Scientist: The target is a bacterial cupin: MEIEVRKPTPEELEKLNIKSWPIWEKEESSFDWYYDEQETCYFLEGEVEVELPDGRRIKVEKGDLAVFPQGLKCKWNIKKAVRKHYNFG

The starting binder is a nanobody, numbered sequentially along its chain: EVQLLESGGGLVQAGDSLRLSCAASGRTSSIIAMGWFRQAPGKEREFVAAIAFAGDRTYYADSVKGRFTISRDNAKNTVYLQMNSLKPEDTAIYYCAAAEQSIAYRHALPSAYAYWGQGTQVTVSS

Computed backbone of the complex, before any changes:
């Protein structure tokens, strides 16, 4: 399972209609996470290190579009308080 | 820390309607879904309805489909359960629950929900 992380174009953000997606916020913290469906996120603020089961660590930060696949188990290590748009499916 | 406060319970007659509310307070910005469970005397707690905030997707137990409607106020961390055509078998303590994880395939499992209210009694007489 791979986490997709990229800097989206303005055209992609408009096509996804990011502004209609709800906002999620979380302070510096660490927690386990399981995705029973795919999540697409656009980070407005923050920095997180996502630890995968195989030991890899993926950085996601302000300006990133991230796609977390269905079935992923991981650990979130929020380094700077996160504010993001999110959508499932 | 999140607190959930249910309201709107009471005693009604079969066929009546009742509307429950659940207000979330505290550090609520990490909640992504809310729902309702119920527990009748001598029975296990069972799923009633849930709403995922992204897209307002709803889930219902078969026993309440067509009679109950879950909704929420986007400007508030409040969900509602409209219960129509109430039956004596709907008598239970109704618990509000909130999830910090997706509930698409786990909405009926109490373990999917991180926070719980204290419950509100609904009694439906014959």
């Amino acid at each position: 399972m791979e986490i997709e992380v990229r800097k989206p174009t303005p055209e992609e953000l408009e096509k996804l209609n990011i502004k209609s997606w709800p906002i999620w916020e979380k302070e510096e913290s660490s927690f386990d996470w399981y995705y029973d469906e795919q999540e697409t996120c656009y980070f407005l603020e923050g920095e997180v290190e996502v630890e995968l089961p195989d030991g890899r660590r993926i950085k996601v930060e302000k300006g990133d579009l991230a796609v977390f696949p269905q079935g992923l188990k991981c650990k979130w290590n929020i380094k700077k308080a996160v504010r993001k748009h999110y959508n499932f499916g | 820390e999140v607190q959930l406060l249910e309201s709107g319970g009471g005693l009604v007659q079969a066929g009546d309607s009742l509307r429950l509310s659940c207000a979330a307070s505290g550090r609520t910005s990490s909640i992504i879904a809310m729902g309702w469970f119920r527990q009748a005397p001598g029975k296990e707690r069972e799923f009633v309805a849930a709403i995922a905030f992204a897209g307002d997707r709803t889930y219902y137990a078969d026993s309440v489909k067509g009679r109950f409607t879950i909704s929420r106020d986007n400007a508030k961390n409040t969900v509602y359960l409209q219960m129509n055509s109430l039956k004596p078998e709907d008598t239970a303590i109704y618990y509000c629950a909130a999830a910090e994880q997706s509930i698409a395939y786990r909405h009926a499992l109490p373990s999917a929900y991180a926070y719980w209210g204290q419950g509100t009694q609904v009694t439906v007489s014959s």

Colleague: The structures, and every verdict on whether binding rises, falls or holds, are computed rather than measured.

Scientist: In round one, is binding to the target enhanced by the binder substitution A54L?

Colleague: No, it is predicted to be diminished. Ala54, in the binder's CDR2 loop, rests against target Pro22, whereas the leucine variant has no reliable placement on the target. The site may lack room for a bulky, branched side chain. The starting design remains the parent, the design we build on.

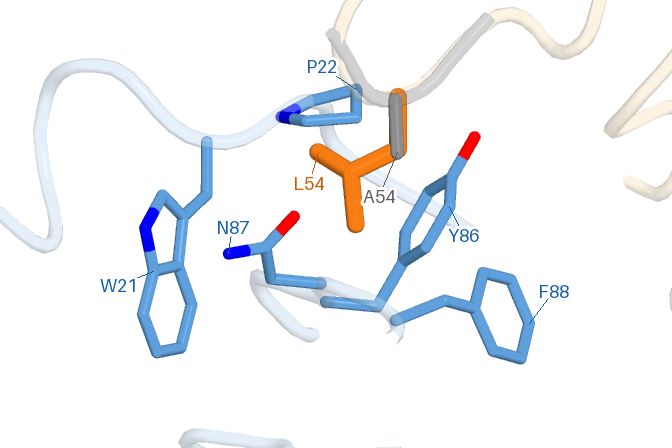
A54L is laid onto the parent's pose near target Pro22, Tyr86 and Phe88, with the old side chain gray, the new one orange and target residues blue. Here and below, any dashes link polar atoms that lie close in one sampled model; the description keeps to bonds found in a majority of the models.

Scientist: Suppose I say Y105R would impair recognition of the target. True?

Colleague: Not true; recognition is predicted to improve. Tyr105, in CDR3, lies against target Asp36 and hydrogen-bonds to it through the binder's backbone. Arginine keeps both contacts and adds a hydrogen bond to Asp36's backbone, although binder Ser102 loses its bond to that residue. A long, positive hydrogen-bond donor plausibly suits this acidic patch. Y105R joins the parent.

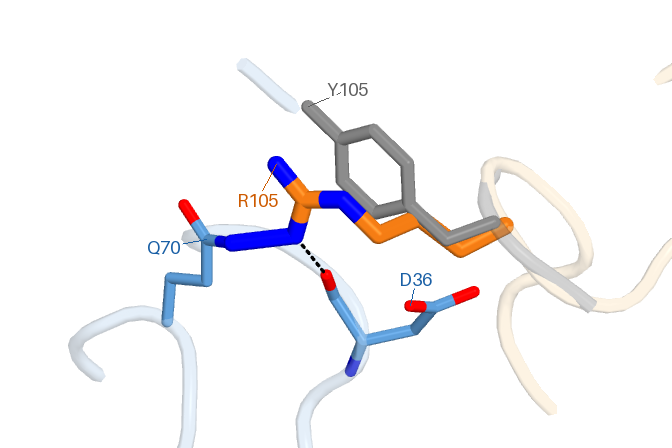
Y105R is shown with target Asp36 and Gln70.

Scientist: Would S30G, I31T, I103V and R105P together disrupt binding?

Colleague: Yes, predicted binding is severely disrupted, and no credible complex emerges. In the parent, binder Ser30 makes a backbone hydrogen bond to target Trp24, while both isoleucines only graze the target. Proline at 105 removes the arginine side chain and the backbone NH, which could undo the bonds to target Asp36, but any of the four may contribute.

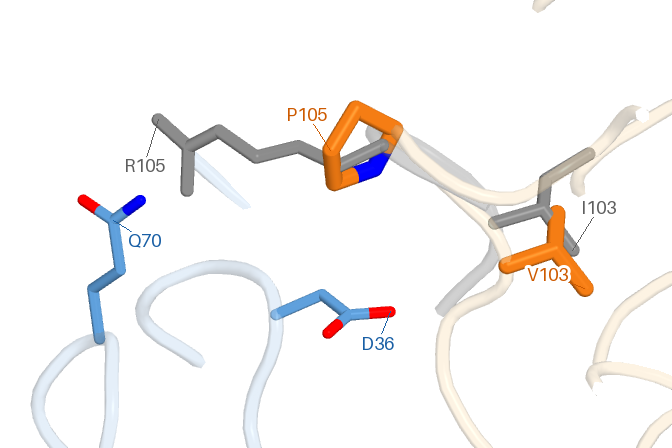
R105P and I103V are shown with target Asp36 and Gln70.

Scientist: Is binding lower or higher after S29L, I31Y, I103P and R106Q?

Colleague: Much lower, by prediction. Binder Ser29, in CDR1, pairs backbone to backbone with target Glu25, and the other three positions make only marginal contact. The variant cannot be placed with confidence. Proline might distort CDR3, or the larger residues might crowd CDR1.

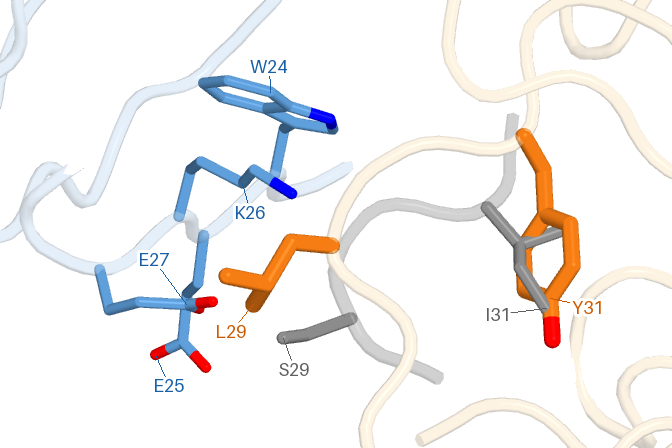
S29L and I31Y appear beside target Trp24, Glu25 and Lys26.

Scientist: Is binding enhanced by S29L, I32P, D56G and S102N?

Colleague: No, it is expected to be greatly diminished. Besides altering Ser29, this replaces binder Ile32, which nestles against target Tyr86 and Phe88, and binder Ser102, which hydrogen-bonds to target Glu37. Binder Asp56 has no stable partner on the target. I suspect proline spoils the packing on those aromatic rings, but there is no dependable structure to confirm it.

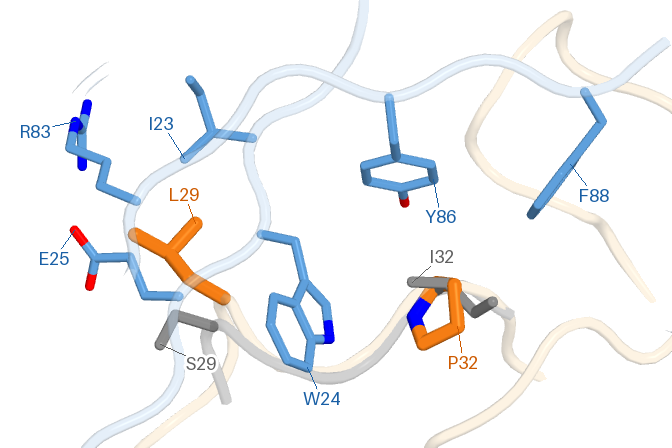
S29L and I32P appear with target Glu25, Tyr86 and Phe88.

Scientist: S102N on its own would impair recognition. True?

Colleague: Not true; modelled recognition stays steady. Asparagine keeps serine's hydrogen bond to target Glu37 and contact with Phe88, and adds packing against Asp36 and Glu37. Meanwhile, binder Ala104 loses its backbone bond to target Asp36, so gains and losses may cancel. S102N alone therefore doesn't explain the previous round. The parent keeps serine.

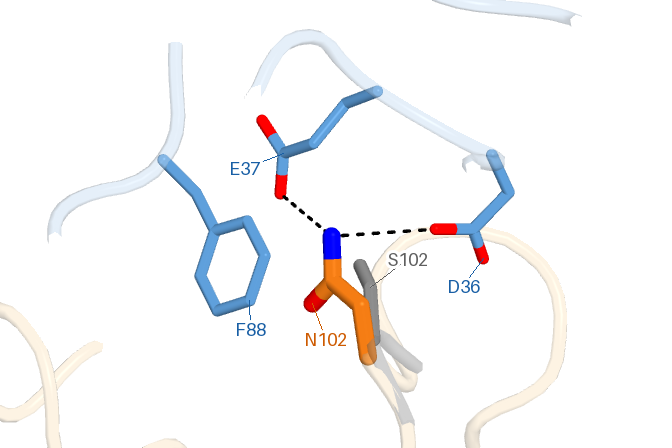
S102N is shown among target Asp36, Glu37 and Phe88.

Scientist: Would S30D, F53A, S102R and I103L disrupt binding?

Colleague: Yes, badly, according to the prediction, which finds no convincing bound arrangement. Binder Phe53 and Ile103 scarcely reach the target, but Ser30 sits against target Trp24 and Ser102 against target Phe88. Charged replacements may fit poorly beside those rings, and arginine may be too long where asparagine is tolerated.

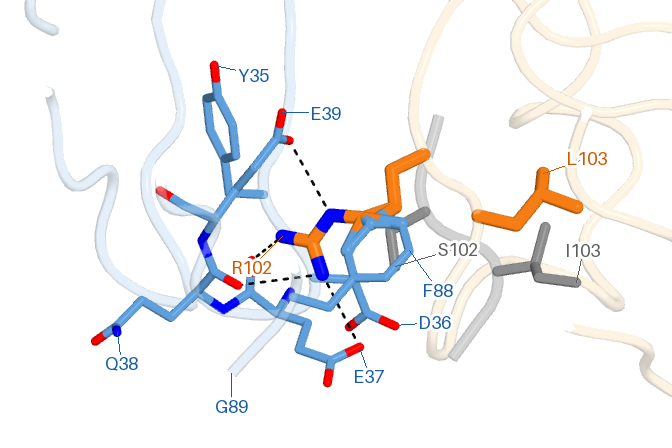
S102R and I103L are drawn with target Asp36, Glu37 and Phe88.

Scientist: Is binding lower or higher after S29Y, E100F, A104K and R106L?

Colleague: Lower, as computed. Binder Tyr29 lies against target Ile23 and Glu25 but lacks serine's backbone pairing. Binder Phe100 trades a salt bridge with target Lys26 for contact with Trp33. Binder Lys104 keeps alanine's contacts, while Leu106 gains packing and Arg105 a salt bridge, both with target Asp36. Binder Ser30 stops packing against target Trp24. The additions apparently don't repay the losses.

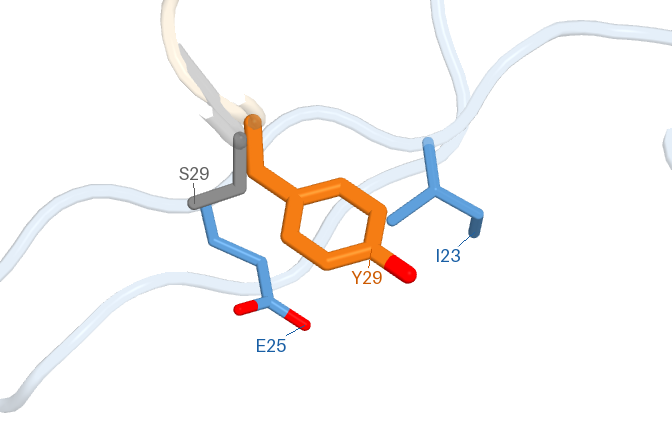
S29Y is drawn beside target Ile23 and Glu25.

Scientist: Is binding enhanced by the variant with S29L, I32P, S102N and P110A?

Colleague: No, predicted binding is sharply diminished, with no trustworthy docked structure. Binder Pro110 makes no lasting target contact, and the other substitutions repeat round five. Since S102N alone is tolerated, suspicion falls on S29L and I32P, where the parent holds target Glu25, Tyr86 and Phe88, though neither is isolated.

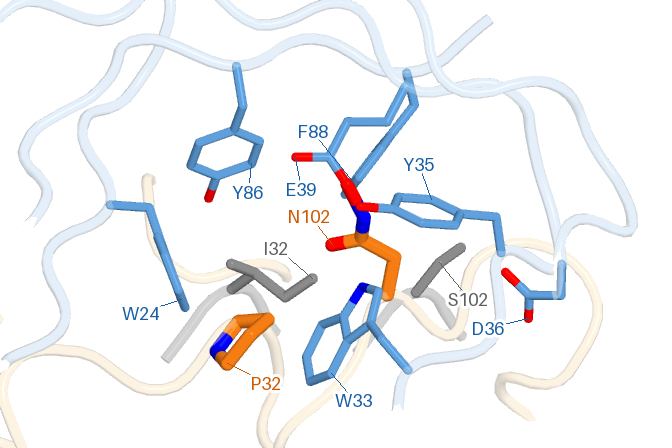
S102N and I32P are shown with target Asp36, Tyr86 and Phe88.

Scientist: R57H with R105S would impair recognition. Is that true?

Colleague: True, recognition is predicted to be impaired. Binder Arg57 forms a salt bridge with target Glu37, while histidine makes no consistent contact. Binder Ser105 still hydrogen-bonds to target Asp36, binder Ser102 regains its bond there, and binder Ala54 meets target Tyr86. Removing two positive charges beside an acidic loop probably outweighs those contacts, but their shares can't be separated.

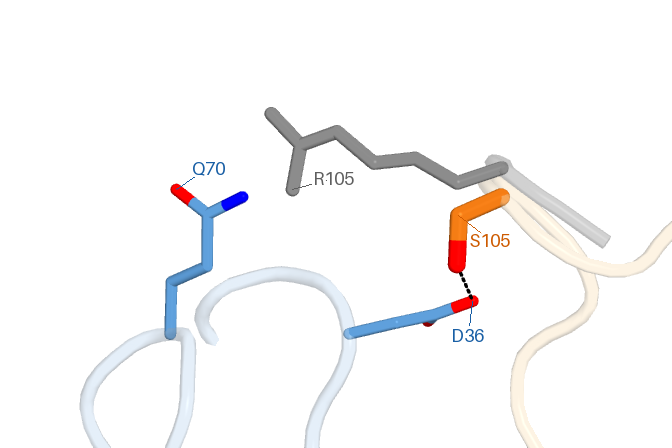
R105S appears with target Asp36 and Gln70.

Scientist: Would R27K disrupt binding?

Colleague: No, modelled binding looks undisturbed. Binder Arg27 forms a salt bridge with target Glu27 in the starting design, but only brushes it in this parent, as does lysine. Keeping the charge at such a peripheral contact seems to change little, and the parent stays as it is.

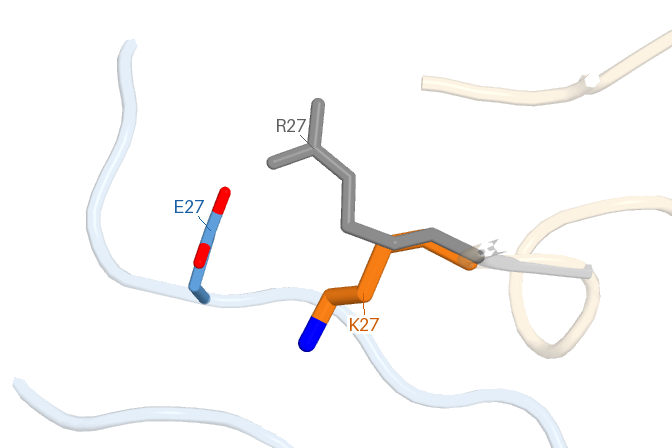
Binder substitution R27K is shown beside target Glu27.

Scientist: Is binding lower or higher after S30R, I32T, I103L and A104D?

Colleague: Far lower in the prediction, and the binder finds no settled position. Threonine at 32 offers less hydrophobic surface to target Tyr86 and Phe88, and arginine at 30 may crowd target Trp24. Aspartate at 104 puts negative charge where alanine meets target Asp36 and Glu37. Each is a plausible cost, but none is established.

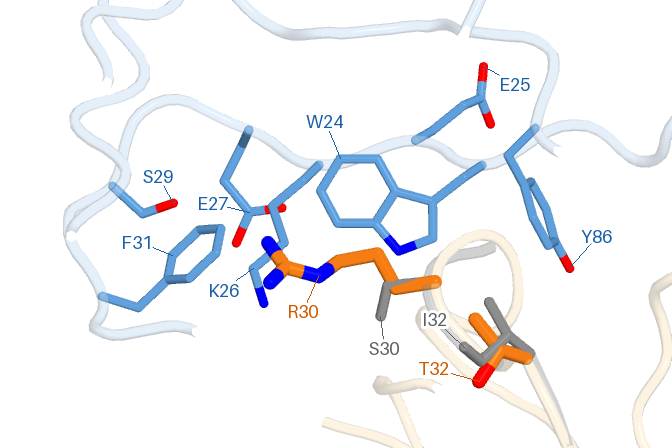
I32T and S30R are laid onto the parent's pose near target Trp24, Lys26 and Tyr86.

Scientist: Is binding enhanced by S30T with F53W?

Colleague: Yes, it is predicted to be greatly enhanced. Binder Thr30 gives up serine's backbone bond to target Trp24 but packs against both Trp24 and Lys26. Binder Trp53 rests on target Pro22, whereas phenylalanine only skims target Tyr86. Binder Ser29 adds a hydrogen bond to target Glu25's backbone, and binder Ala54 and Ser102 gain packing, although Glu100 loses its salt bridge and Ala104 its hold on the acidic loop. The extra methyl and broader ring may fit the surface more closely. Both enter the parent and share the credit.

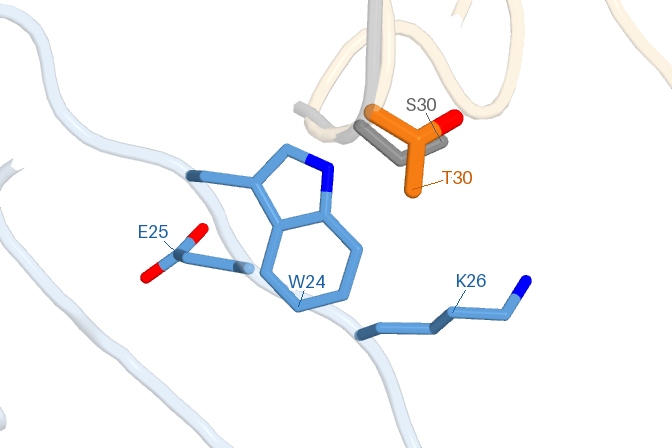
S30T is shown with target Trp24, Glu25 and Lys26.

Scientist: T30I with I32L would impair recognition. True?

Colleague: True, and the computed loss is large. Unlike threonine, binder Ile30 hardly meets the target, while Leu32 still contacts target Tyr86 and Phe88. Binder Ala54 loses its packing against target Pro22 and Phe88, and binder Arg27 approaches the like-charged target Lys26. Although binder Arg105 gains a backbone bond to target Asp36, the altered shapes seem to unsettle the wider interface.

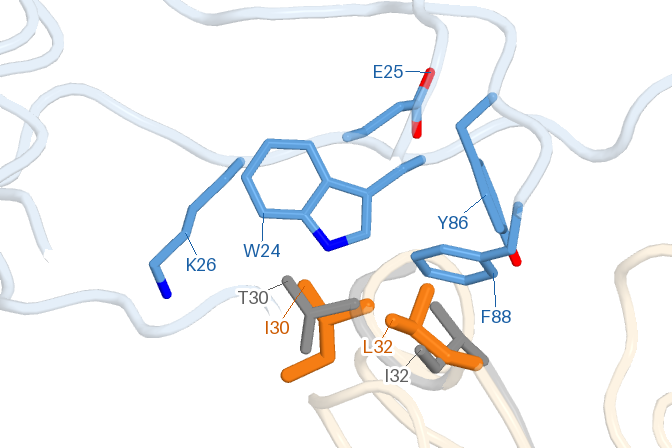
I32L and T30I appear with target Trp24, Lys26, Tyr86 and Phe88.

Scientist: Would I32M, R57N, A104V and R106S disrupt binding?

Colleague: Yes, heavy disruption is predicted, leaving no reliable complex to inspect. Binder Ala104 and Arg106 are marginal contacts in the parent. The likelier costs are removing binder Arg57's salt bridge to target Glu37 and putting flexible methionine where branched isoleucine meets target Tyr86 and Phe88.

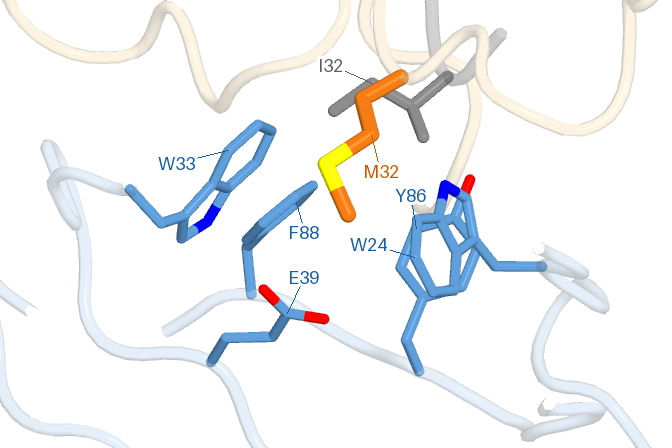
I32M is drawn with target Trp24, Tyr86 and Phe88.

Scientist: Is binding lower or higher after Q101L?

Colleague: It is predicted to be lower. Binder Gln101 lies against target Trp33, and so does leucine, so the contacts don't explain the drop. An aromatic neighbour is no guarantee that a more hydrophobic residue helps.

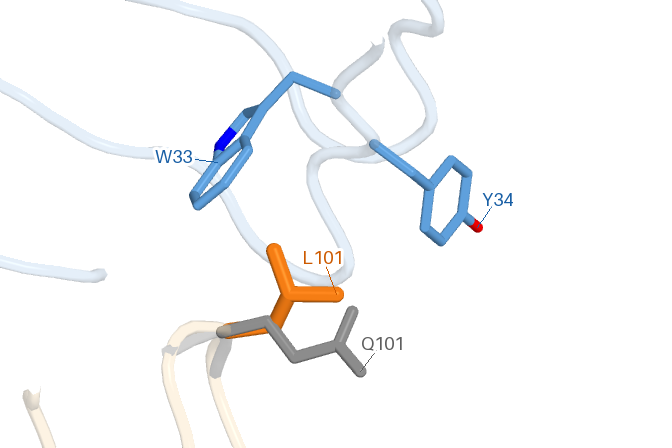
Q101L is shown beside target Trp33 and Tyr34.

Scientist: Is binding enhanced by T30I, I31F, I32M and A54N?

Colleague: No, computed binding falls steeply, and the variant's placement is uncertain. In the parent, binder Thr30, Ile32 and Ala54 together cover target Pro22, Trp24, Lys26, Tyr86 and Phe88, with binder Ile31 at the fringe. Reshaping all four may spoil a close fit. T30I and I32M also occur in earlier losing variants, but never alone.

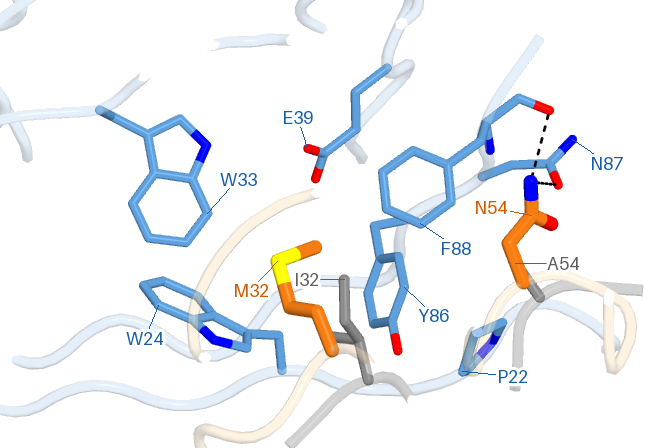
I32M and A54N appear with target Pro22, Tyr86, Asn87 and Phe88.

Scientist: Say that S29D would impair recognition. True?

Colleague: True, recognition is expected to suffer. Binder Asp29 keeps the backbone pairing and packing with target Glu25, but loses the hydrogen bond from serine's hydroxyl to that residue's backbone. It also brings two negative charges close together. Both the missing donor and the repulsion probably matter, and Ser29 stays.

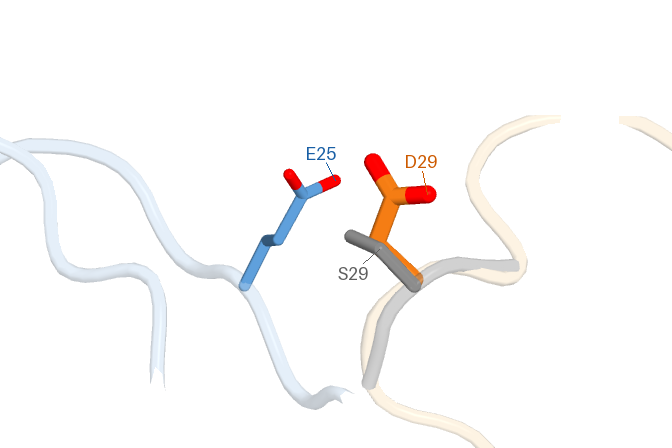
S29D is drawn beside target Glu25.

Scientist: Would R27G, A54S, G55K and A104V disrupt binding?

Colleague: No, they enhance predicted binding. Binder Ser54 gives up alanine's contact with target Pro22, stays against Phe88, and hydrogen-bonds to target Asn87 and the Phe88 backbone. Binder Lys55 bonds to that backbone too, where glycine has no regular contact. Binder Val104 packs against target Asp36 and Glu37, a loop alanine hardly reaches in this parent, and binder position 27 stays disengaged. Binder Arg105 gains a salt bridge with target Asp36 while losing a bond to Gln70. The new CDR2 bonds and fuller packing plausibly help, though no substitution is isolated. All four are carried forward.

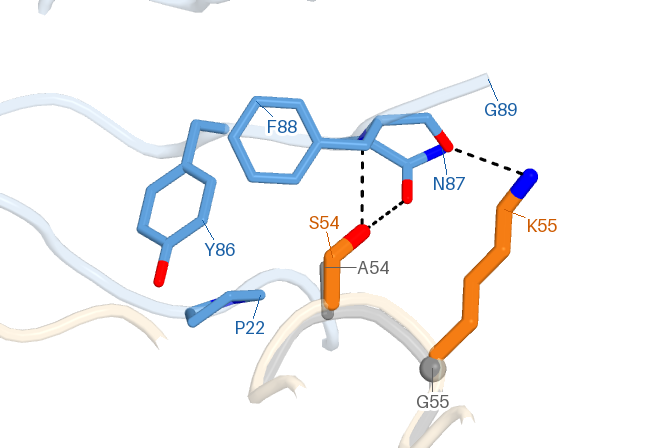
A54S and G55K are shown with target Pro22, Asn87 and Phe88.

Scientist: Which design is best overall?

Colleague: The one carrying R27G, S30T, F53W, A54S, G55K, A104V and Y105R. It is predicted to bind far better than the start, with a confidently modelled interface: EVQLLESGGGLVQAGDSLRLSCAASGGTSTIIAMGWFRQAPGKEREFVAAIAWSKDRTYYADSVKGRFTISRDNAKNTVYLQMNSLKPEDTAIYYCAAAEQSIVRRHALPSAYAYWGQGTQVTVSS

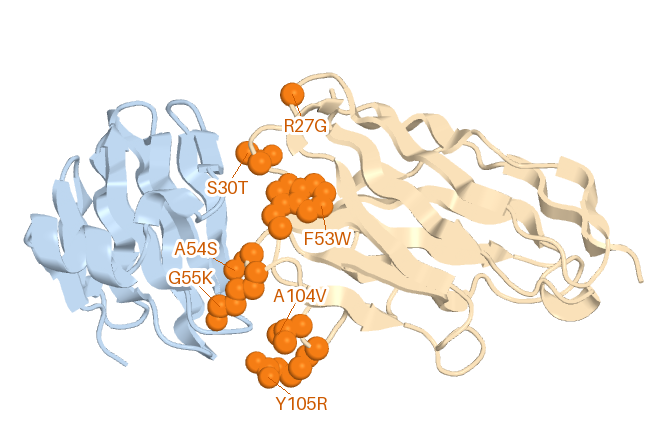
The whole final complex shows the target in pale blue and the binder in pale orange, with side chains that differ from the start as orange spheres.

Scientist: So what does this target want from a binder?

Colleague: The predictions favor positive charge and hydrogen bonding at the target's Asp36 and Glu37, supplied by binder Arg57, Arg105 and a small polar residue at 102, with Val104 packing alongside. Along the target strand from Trp24 to Lys26, they favor compact hydroxyl residues, binder Ser29 and Thr30. On the ring-rich surface, they favor binder Ile32 against target Tyr86 and Phe88, binder Trp53 against target Pro22, and binder Gln101 against target Trp33, with binder Ser54 and Lys55 bonding to the target's Phe88 backbone.

They disfavor aspartate at binder position 29 and leucine at 54 or 101. Prolines in the contacting loops, replacements for Ile32, bulky or charged residues at 30 and loss of Arg57 also look risky. Those warnings, like most of the gains, come from grouped substitutions, so they are less certain for any single position.